# A minibinder against 5'-nucleotidase SurE

The target is 5'-nucleotidase SurE from Thermoprotei.

Target sequence: MRMALKILLTNDDGPFSPGLAILREAVKDLGQVFTVVPETPKSATGLGLTLHKPVRVNKLKVDQEHIYLVSGTPSDVIYIAMNVVTGKPDLVVSGVNIGDNLSVQVILSSGTLGAVLQASIEGIPGVAFSASVDSPEELEEPEYRKFITRTSRIILESLLKTGFPEGVDALNVNFPPVITSEVVVARPARRRFSTAVVKRRDPQGRPYYWLYGQPVEVEKDTDVYAVLEDGKIAITPISLGMLFEHKVETIDTFLKEIKNRLEG

Starting binder sequence: MSRLKRIMIILAENLDYRYGQRETIKVIDLDTGNVVLDPGEDFDDLDLDSEDYEGVIRRFIIFFKDRRGRRRVFQVEVDLR

Here is the predicted structure of the unmutated complex.
Amino acid sequence: MRMALKILLTNDDGPFSPGLAILREAVKDLGQVFTVVPETPKSATGLGLTLHKPVRVNKLKVDQEHIYLVSGTPSDVIYIAMNVVTGKPDLVVSGVNIGDNLSVQVILSSGTLGAVLQASIEGIPGVAFSASVDSPEELEEPEYRKFITRTSRIILESLLKTGFPEGVDALNVNFPPVITSEVVVARPARRRFSTAVVKRRDPQGRPYYWLYGQPVEVEKDTDVYAVLEDGKIAITPISLGMLFEHKVETIDTFLKEIKNRLEG
Amino acid sequence: MSRLKRIMIILAENLDYRYGQRETIKVIDLDTGNVVLDPGEDFDDLDLDSEDYEGVIRRFIIFFKDRRGRRRVFQVEVDLR
């Protein structure tokens, strides 16, 4: 008897996100689905782990859908799912995020990507889905919702048929704010927003700050351009090995300098 | 605070995140038929601190208005076993 494929469904927006409902529909009948999400929205948590206090798990049913709530980050969800809920899942599906996750800058701080990247460390393939819309209502527009659901299903079915491409640990999928059938593979832009703050003062005259950046110009061959300027679906393959390249041509010269100074 | 009450507060916070500044119209305990939160009250005022709820599955229905004034209804089961 063949065991059913275990699919971990998660997000960083919590149990009531319309994006979660869309992905639940998209993965239906592809395997045994377990929904495990943070109990509070966890924007911009990246790969953060909760190490200084206990993490709690609560099992719920909302309407007819079983959900596990985790008192932690999207990365904590992976720890909890593997050891408390599912065992090792075969696939992690995260999203659909309301808002894009484009560029290295945003990918590295994203909770939507955080779950997928944490799973990748354990050798579990994953796909993060994000839609370039500003609100839950835009994601719920009937024709757009149908487009996201259908396209997400096609991507997932295709991955199950072909397997992940060689050397790829995870996929980052970004949908444009328009309906389209155009799909491209794109490298991430380095930055999406400038690194800036807005300084304000409270009624007692004490300074405080908002992190605030303006969109920066990006190259035409990037995920940002493909999605936001060209209105295309962008798929960005992620390889953890390429983040930590150790074979850098000039590193030997640097190493020799260090060795000379340590011996001197 | 009871485990059940904490979970219900978490759910309320998530509904606020999803639907904006909403007003809870009512929460009904489906197992007793009692109203456990009246309109205009905070979820902190939930009458759910009884330890009689531990070790069972509890069922609630939550009525609220979203930020656009639309009436919404959610049925929730909390597994306390």

All structures and binding effects described here come from computation, not from measurement.

## The third strand beside the target's L60

The first trial evaluates V78F in the starting design, and the predicted effect on binding is neutral. V78, on the binder's third strand, rests against the target's L60, whereas phenylalanine only grazes L60 and its neighbor K59. Contacts elsewhere shift both ways: for example, the binder's R18 gains a salt bridge to the target's D13, while the binder's Y17 loses its hydrogen bond to that residue. The ring brings no evident benefit, and the starting design remains the template, the best design so far on which each mutation is made.

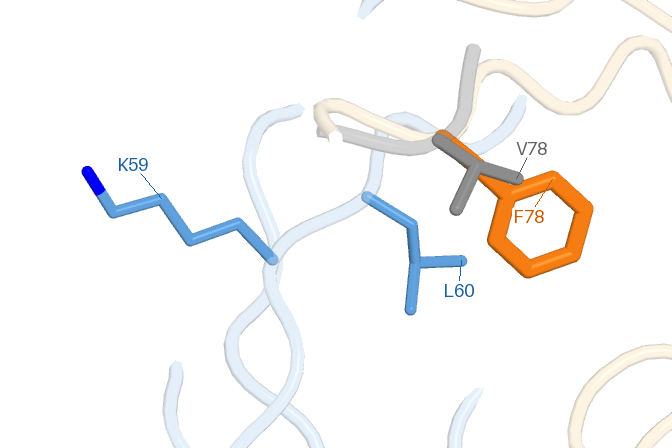
V78F is shown beside the target's K59 and L60, with the old side chain in gray, the new one in orange and target residues in blue. Dashes in these pictures mark polar contacts in a single prediction; the text counts only contacts that most of the models share.

## The first helix against the target's F16

L11Y is worth a look because it is predicted to impair binding severely. L11, on the binder's first helix, lies against the target's F16 and L60, joining a loop and a strand through nonpolar contact. With tyrosine, the binder has no reliable modelled placement. A long, rigid ring with a polar tip may fit poorly in the space that leucine occupies.

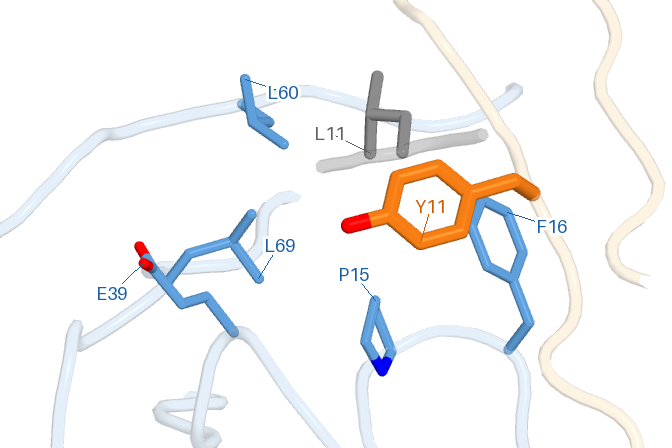
L11Y is overlaid on the template's pose, near the target's P15, F16, E39, L60 and L69.

The predicted effect of L11N is that binding gets much weaker. Again, no dependable complex emerges. Asparagine is close to leucine in size and branching, so crowding is an unlikely cause. More plausibly, its amide gives up water without finding hydrogen-bond partners on the target's F16 and L60 side chains. The template keeps L11.

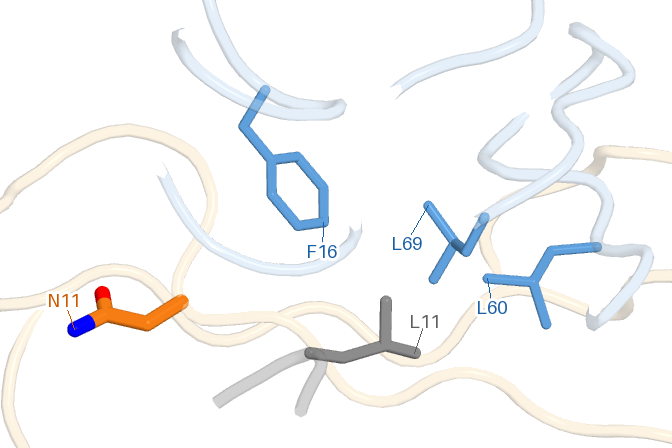
L11N is laid onto the template's pose, with the target's F16, L60 and L69.

For L15Y, about one helical turn along, the computed call is strongly unfavorable. The binder's L15 also touches the target's F16, and the variant cannot be placed with confidence. Two aromatic rings can pack well together, but only at a suitable distance and angle, which this helix may not offer.

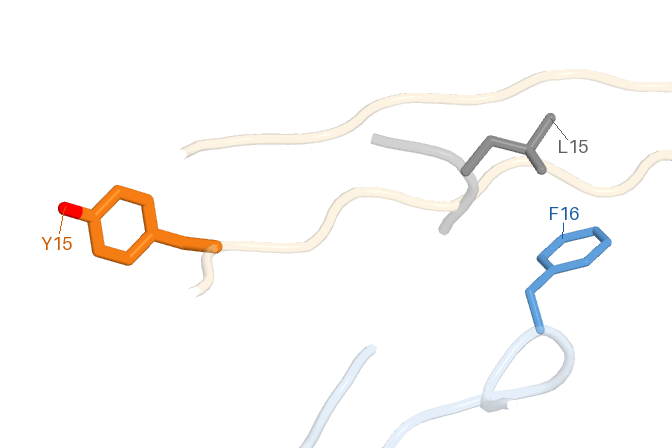
L15Y is superimposed on the template's pose beside the target's F16.

L15K merits attention because it sharply impairs predicted binding. Leucine's contact with the target's F16 has no trustworthy counterpart, since the variant's position is uncertain. Although the target's acidic E140 lies in the vicinity, any attraction to lysine apparently fails to repay the loss of a branched nonpolar side chain. L15 stays.

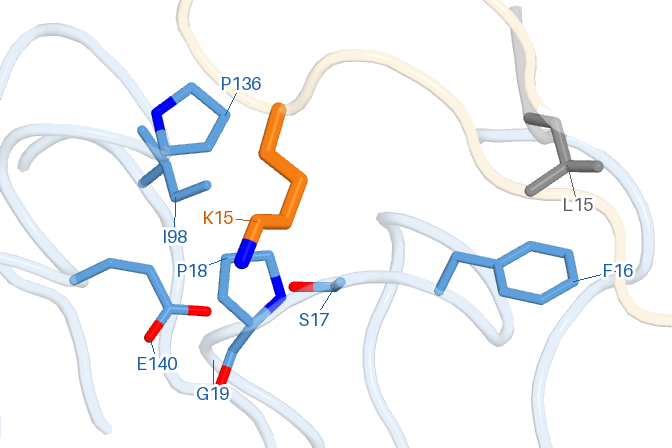
L15K is set on the template's pose among target residues including F16, P18, I98, P136 and E140.

## The strand pairing and the adjoining helix

With V78I, binding is expected to get neither stronger nor weaker. Isoleucine meets the target's L60 as valine does, and the binder's V76 picks up a contact with the target's V62. Both valine and isoleucine are nonpolar and branch at the beta carbon, a shape that suits strands, which may explain their near equivalence. The template retains V78.

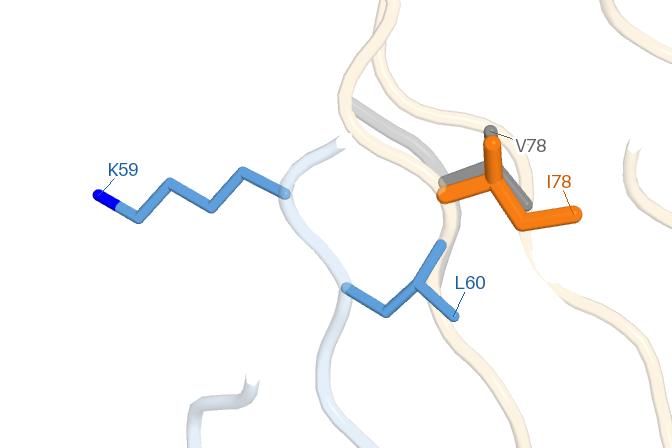
V78I appears next to the target's K59 and L60.

The next trial evaluates F74R, and the prediction is strongly unfavorable. F74, on the binder's third strand, nestles against the target's F16 and V62, while the arginine variant finds no convincing bound arrangement. The probable cost is twofold: a ring is removed from the nonpolar cluster, and a charge enters where it would be poorly solvated. F74 is kept.

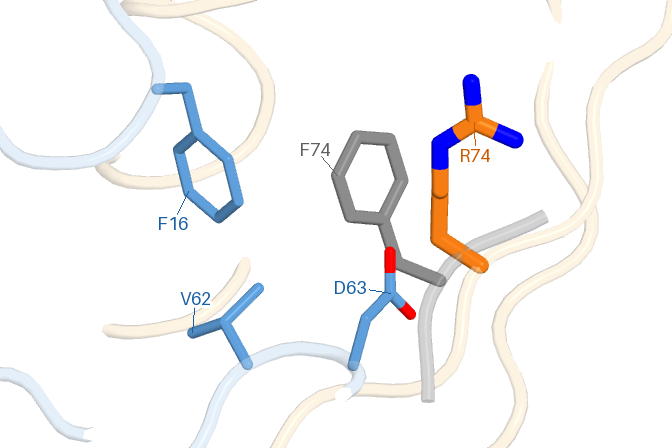
F74R is overlaid on the template's pose with the target's F16, V62 and D63.

Back on the helix, L15G is of interest because it greatly impairs modelled binding. Glycine has no side chain to offer the target's F16, and the binder's placement becomes unreliable. It also tends to destabilize helices, so lost packing and a looser backbone could both contribute. The template is unchanged.

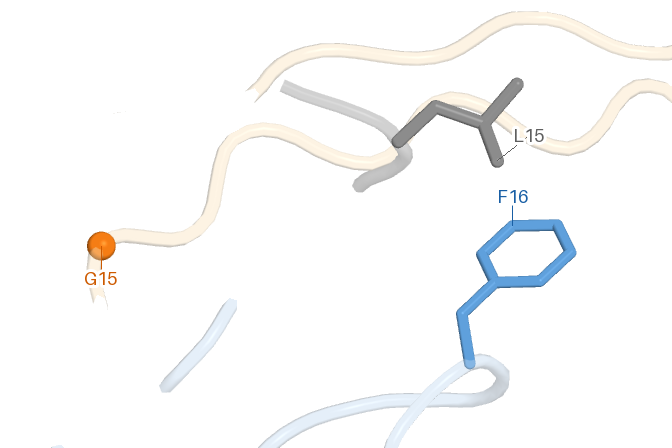
L15G is laid onto the template's pose beside the target's F16.

The expected effect of Q75T is that binding gets much stronger. The binder's Q75 holds the target's D63 through its backbone, as part of the pairing along the third strand. Threonine preserves those hydrogen bonds and adds one to D63 from its side chain. Its short reach and preference for strands plausibly secure the pairing at little cost in flexibility.

Contacts also change along the binder's helix. R18 leaves the target's F16, gaining a salt bridge to D13 and contact with I98. The binder's Y17 loses its hydrogen bond to the target's D13, and the binder's Y19 reaches the target's P136. The new bond at T75 may therefore be only part of the explanation. Q75T is carried forward in the template.

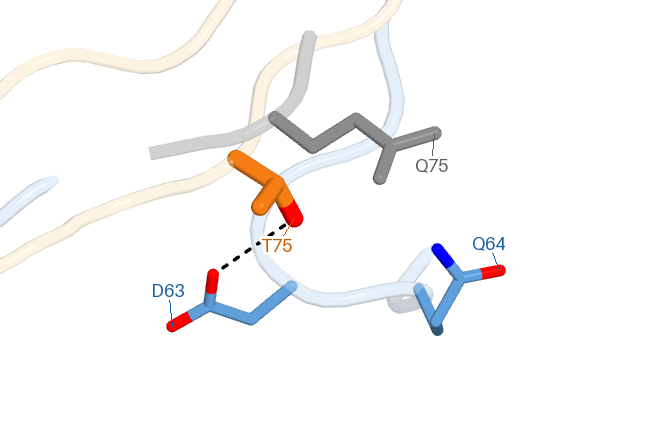
Q75T is shown with the target's D63 and Q64.

Evaluated on this new template, L15F receives a strongly unfavorable prediction. Phenylalanine touches the target's F16 just as leucine does, so the contacts do not explain the loss. The result does suggest that the hydroxyl is not the only difficulty in L15Y. Together with lysine and glycine, the two rings point to a need for leucine's size and shape as well as its nonpolar character, and L15 remains.

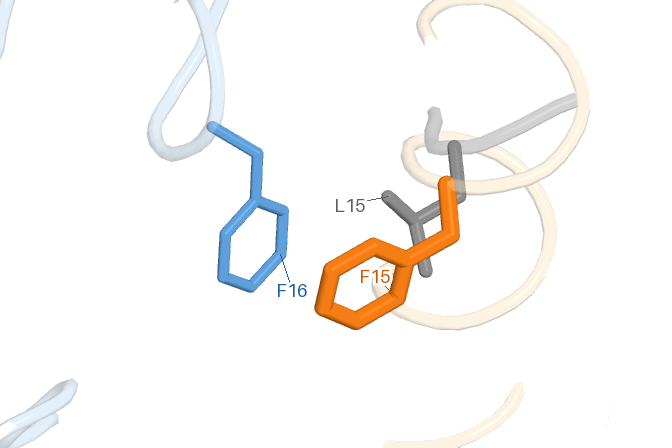
L15F appears beside the target's F16.

D79Q deserves a look because it is predicted to impair binding. The binder's D79 forms a backbone hydrogen bond with the target's K59 and also lies against that residue. Glutamine keeps the bond but loses the packing, and the binder's R3 loses its hydrogen bond to the target's N58. Removing a negative charge near lysine may contribute, although no salt bridge is modelled there. The template keeps D79.

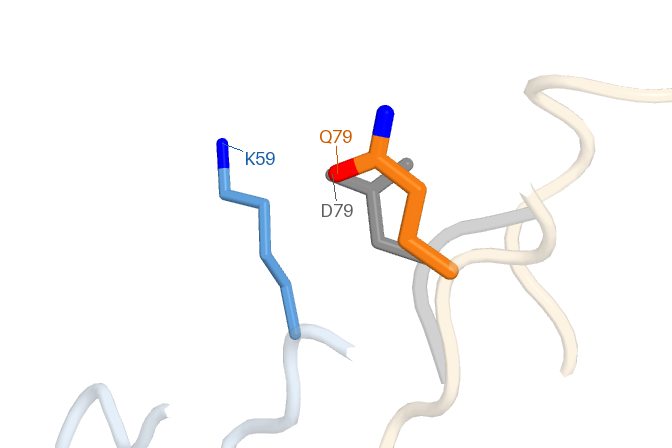
D79Q is shown next to the target's K59.

With V76S, binding is expected to get much weaker. In the current template, the binder's V76 belongs to the cluster around the target's F16; with serine, no well-defined complex is obtained. A smaller, polar side chain probably covers the ring less well, and losing the beta branch may loosen the strand. V76 is retained.

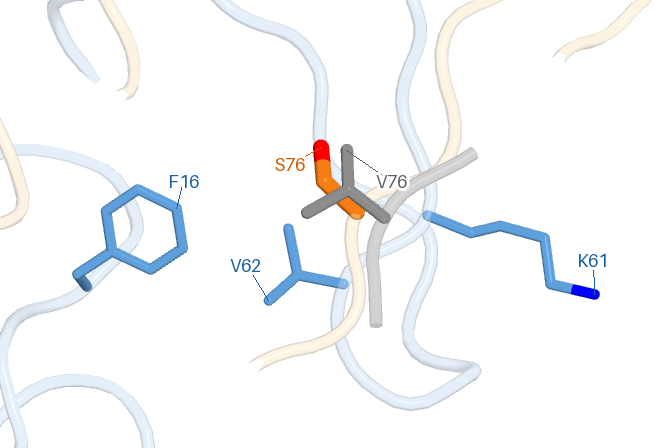
V76S is superimposed on the template's pose with the target's F16, K61 and V62.

## The rim and center of the nonpolar patch

R18L is evaluated next, and the computed call is strongly favorable. In the template, the binder's R18 extends from the first helix to form a salt bridge with the target's D13 and to touch P18, I98 and P136. Leucine gives up those contacts and settles against the target's F16 and S17. It plausibly extends the nonpolar face formed by the binder's L11 and L15. A salt bridge can be worth less than it appears, since forming it means partly stripping water from two charges and restraining a flexible side chain. R18L joins Q75T in the template.

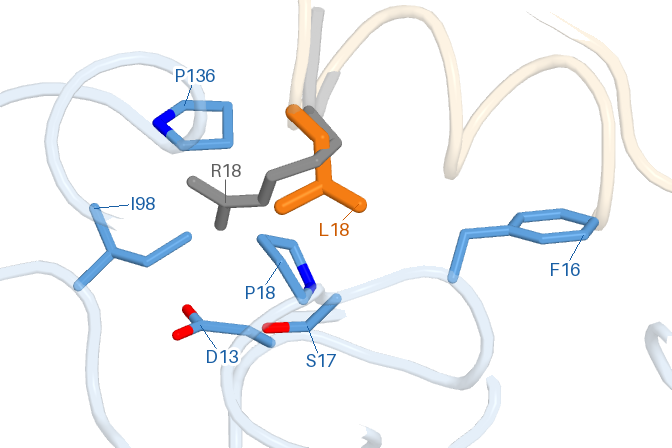
R18L is shown among the target's D13, F16, S17, P18, I98 and P136.

E77V is instructive because it leaves predicted binding about where it is. The binder's E77 engages the target's K61 through a backbone hydrogen bond, packing and a salt bridge. Valine loses only the salt bridge. Either that charge pair contributes little, or valine's preference for strands offsets its loss. The template stays with E77.

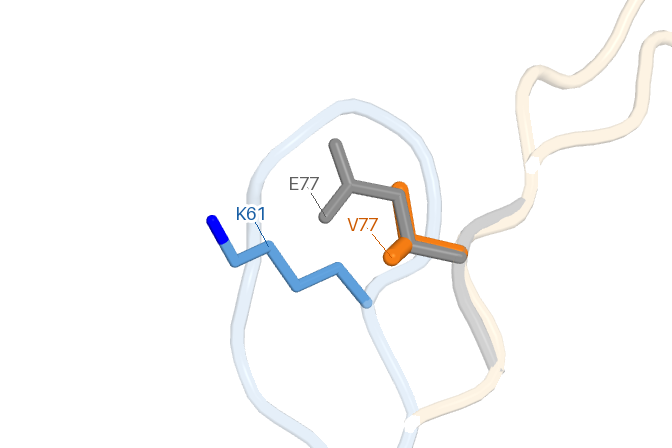
E77V appears alongside the target's K61.

The predicted effect of L11K is that binding gets far weaker. Leucine at this position still contacts the target's F16 and L60, whereas the lysine variant has no credible position on the target. As with tyrosine and asparagine, a polar group seems poorly tolerated in this nonpolar site, even with T75 and L18 present. The mutation is not carried forward.

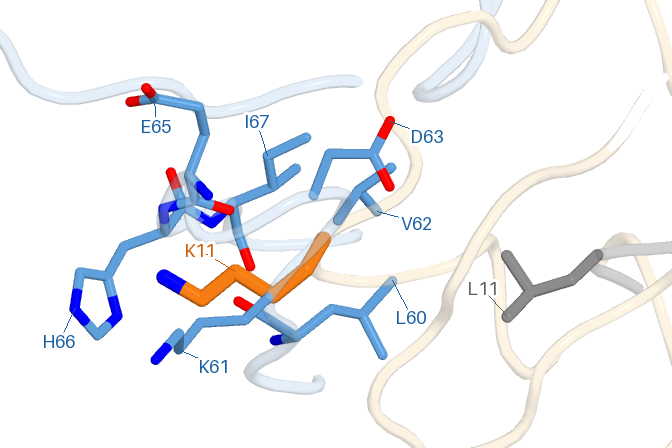
L11K is overlaid on the template's pose near target residues including L60, V62, D63, E65 and I67.

## The whole interface

The best design overall is Q75T/R18L. It is predicted to bind far better than the starting design, and its interface is modelled with confidence.

Final binder sequence: MSRLKRIMIILAENLDYLYGQRETIKVIDLDTGNVVLDPGEDFDDLDLDSEDYEGVIRRFIIFFKDRRGRRRVFTVEVDLR

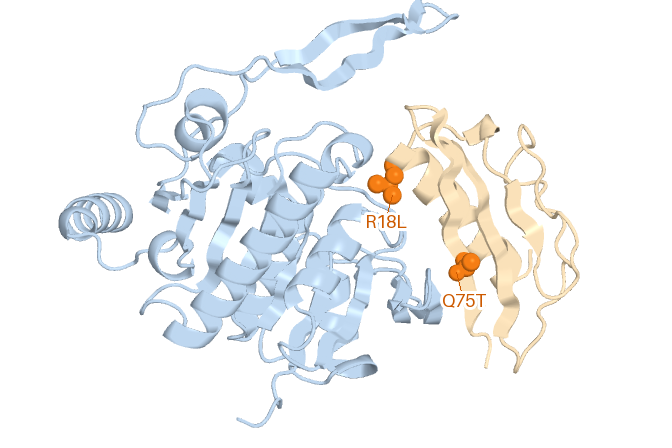
The final complex is shown with the target in pale blue, the binder in pale orange and the side chains changed by Q75T/R18L as orange spheres.

The predictions favor a binder that surrounds the target's F16 and the nearby L60 and V62 with well-fitted nonpolar side chains. The binder's first helix supplies leucines at 11, 15 and 18, and its third strand supplies F74 and V76. At 18, leucine is preferred even to a salt-bridged arginine.

They also favor backbone pairing of binder positions 75, 77 and 79 with the target's D63, K61 and K59, respectively. Threonine at 75 adds a side-chain hydrogen bond, and aspartate is preferred to glutamine at 79. There is more latitude between them: 77 accepts glutamate or valine, and 78 accepts valine, isoleucine or phenylalanine.

The mutations to avoid, on these predictions, put polar or charged groups at binder positions 11, 15, 74 or 76, or replace L15 with an aromatic ring or glycine. Around the target's F16, the favored side chains are both nonpolar and closely matched in shape.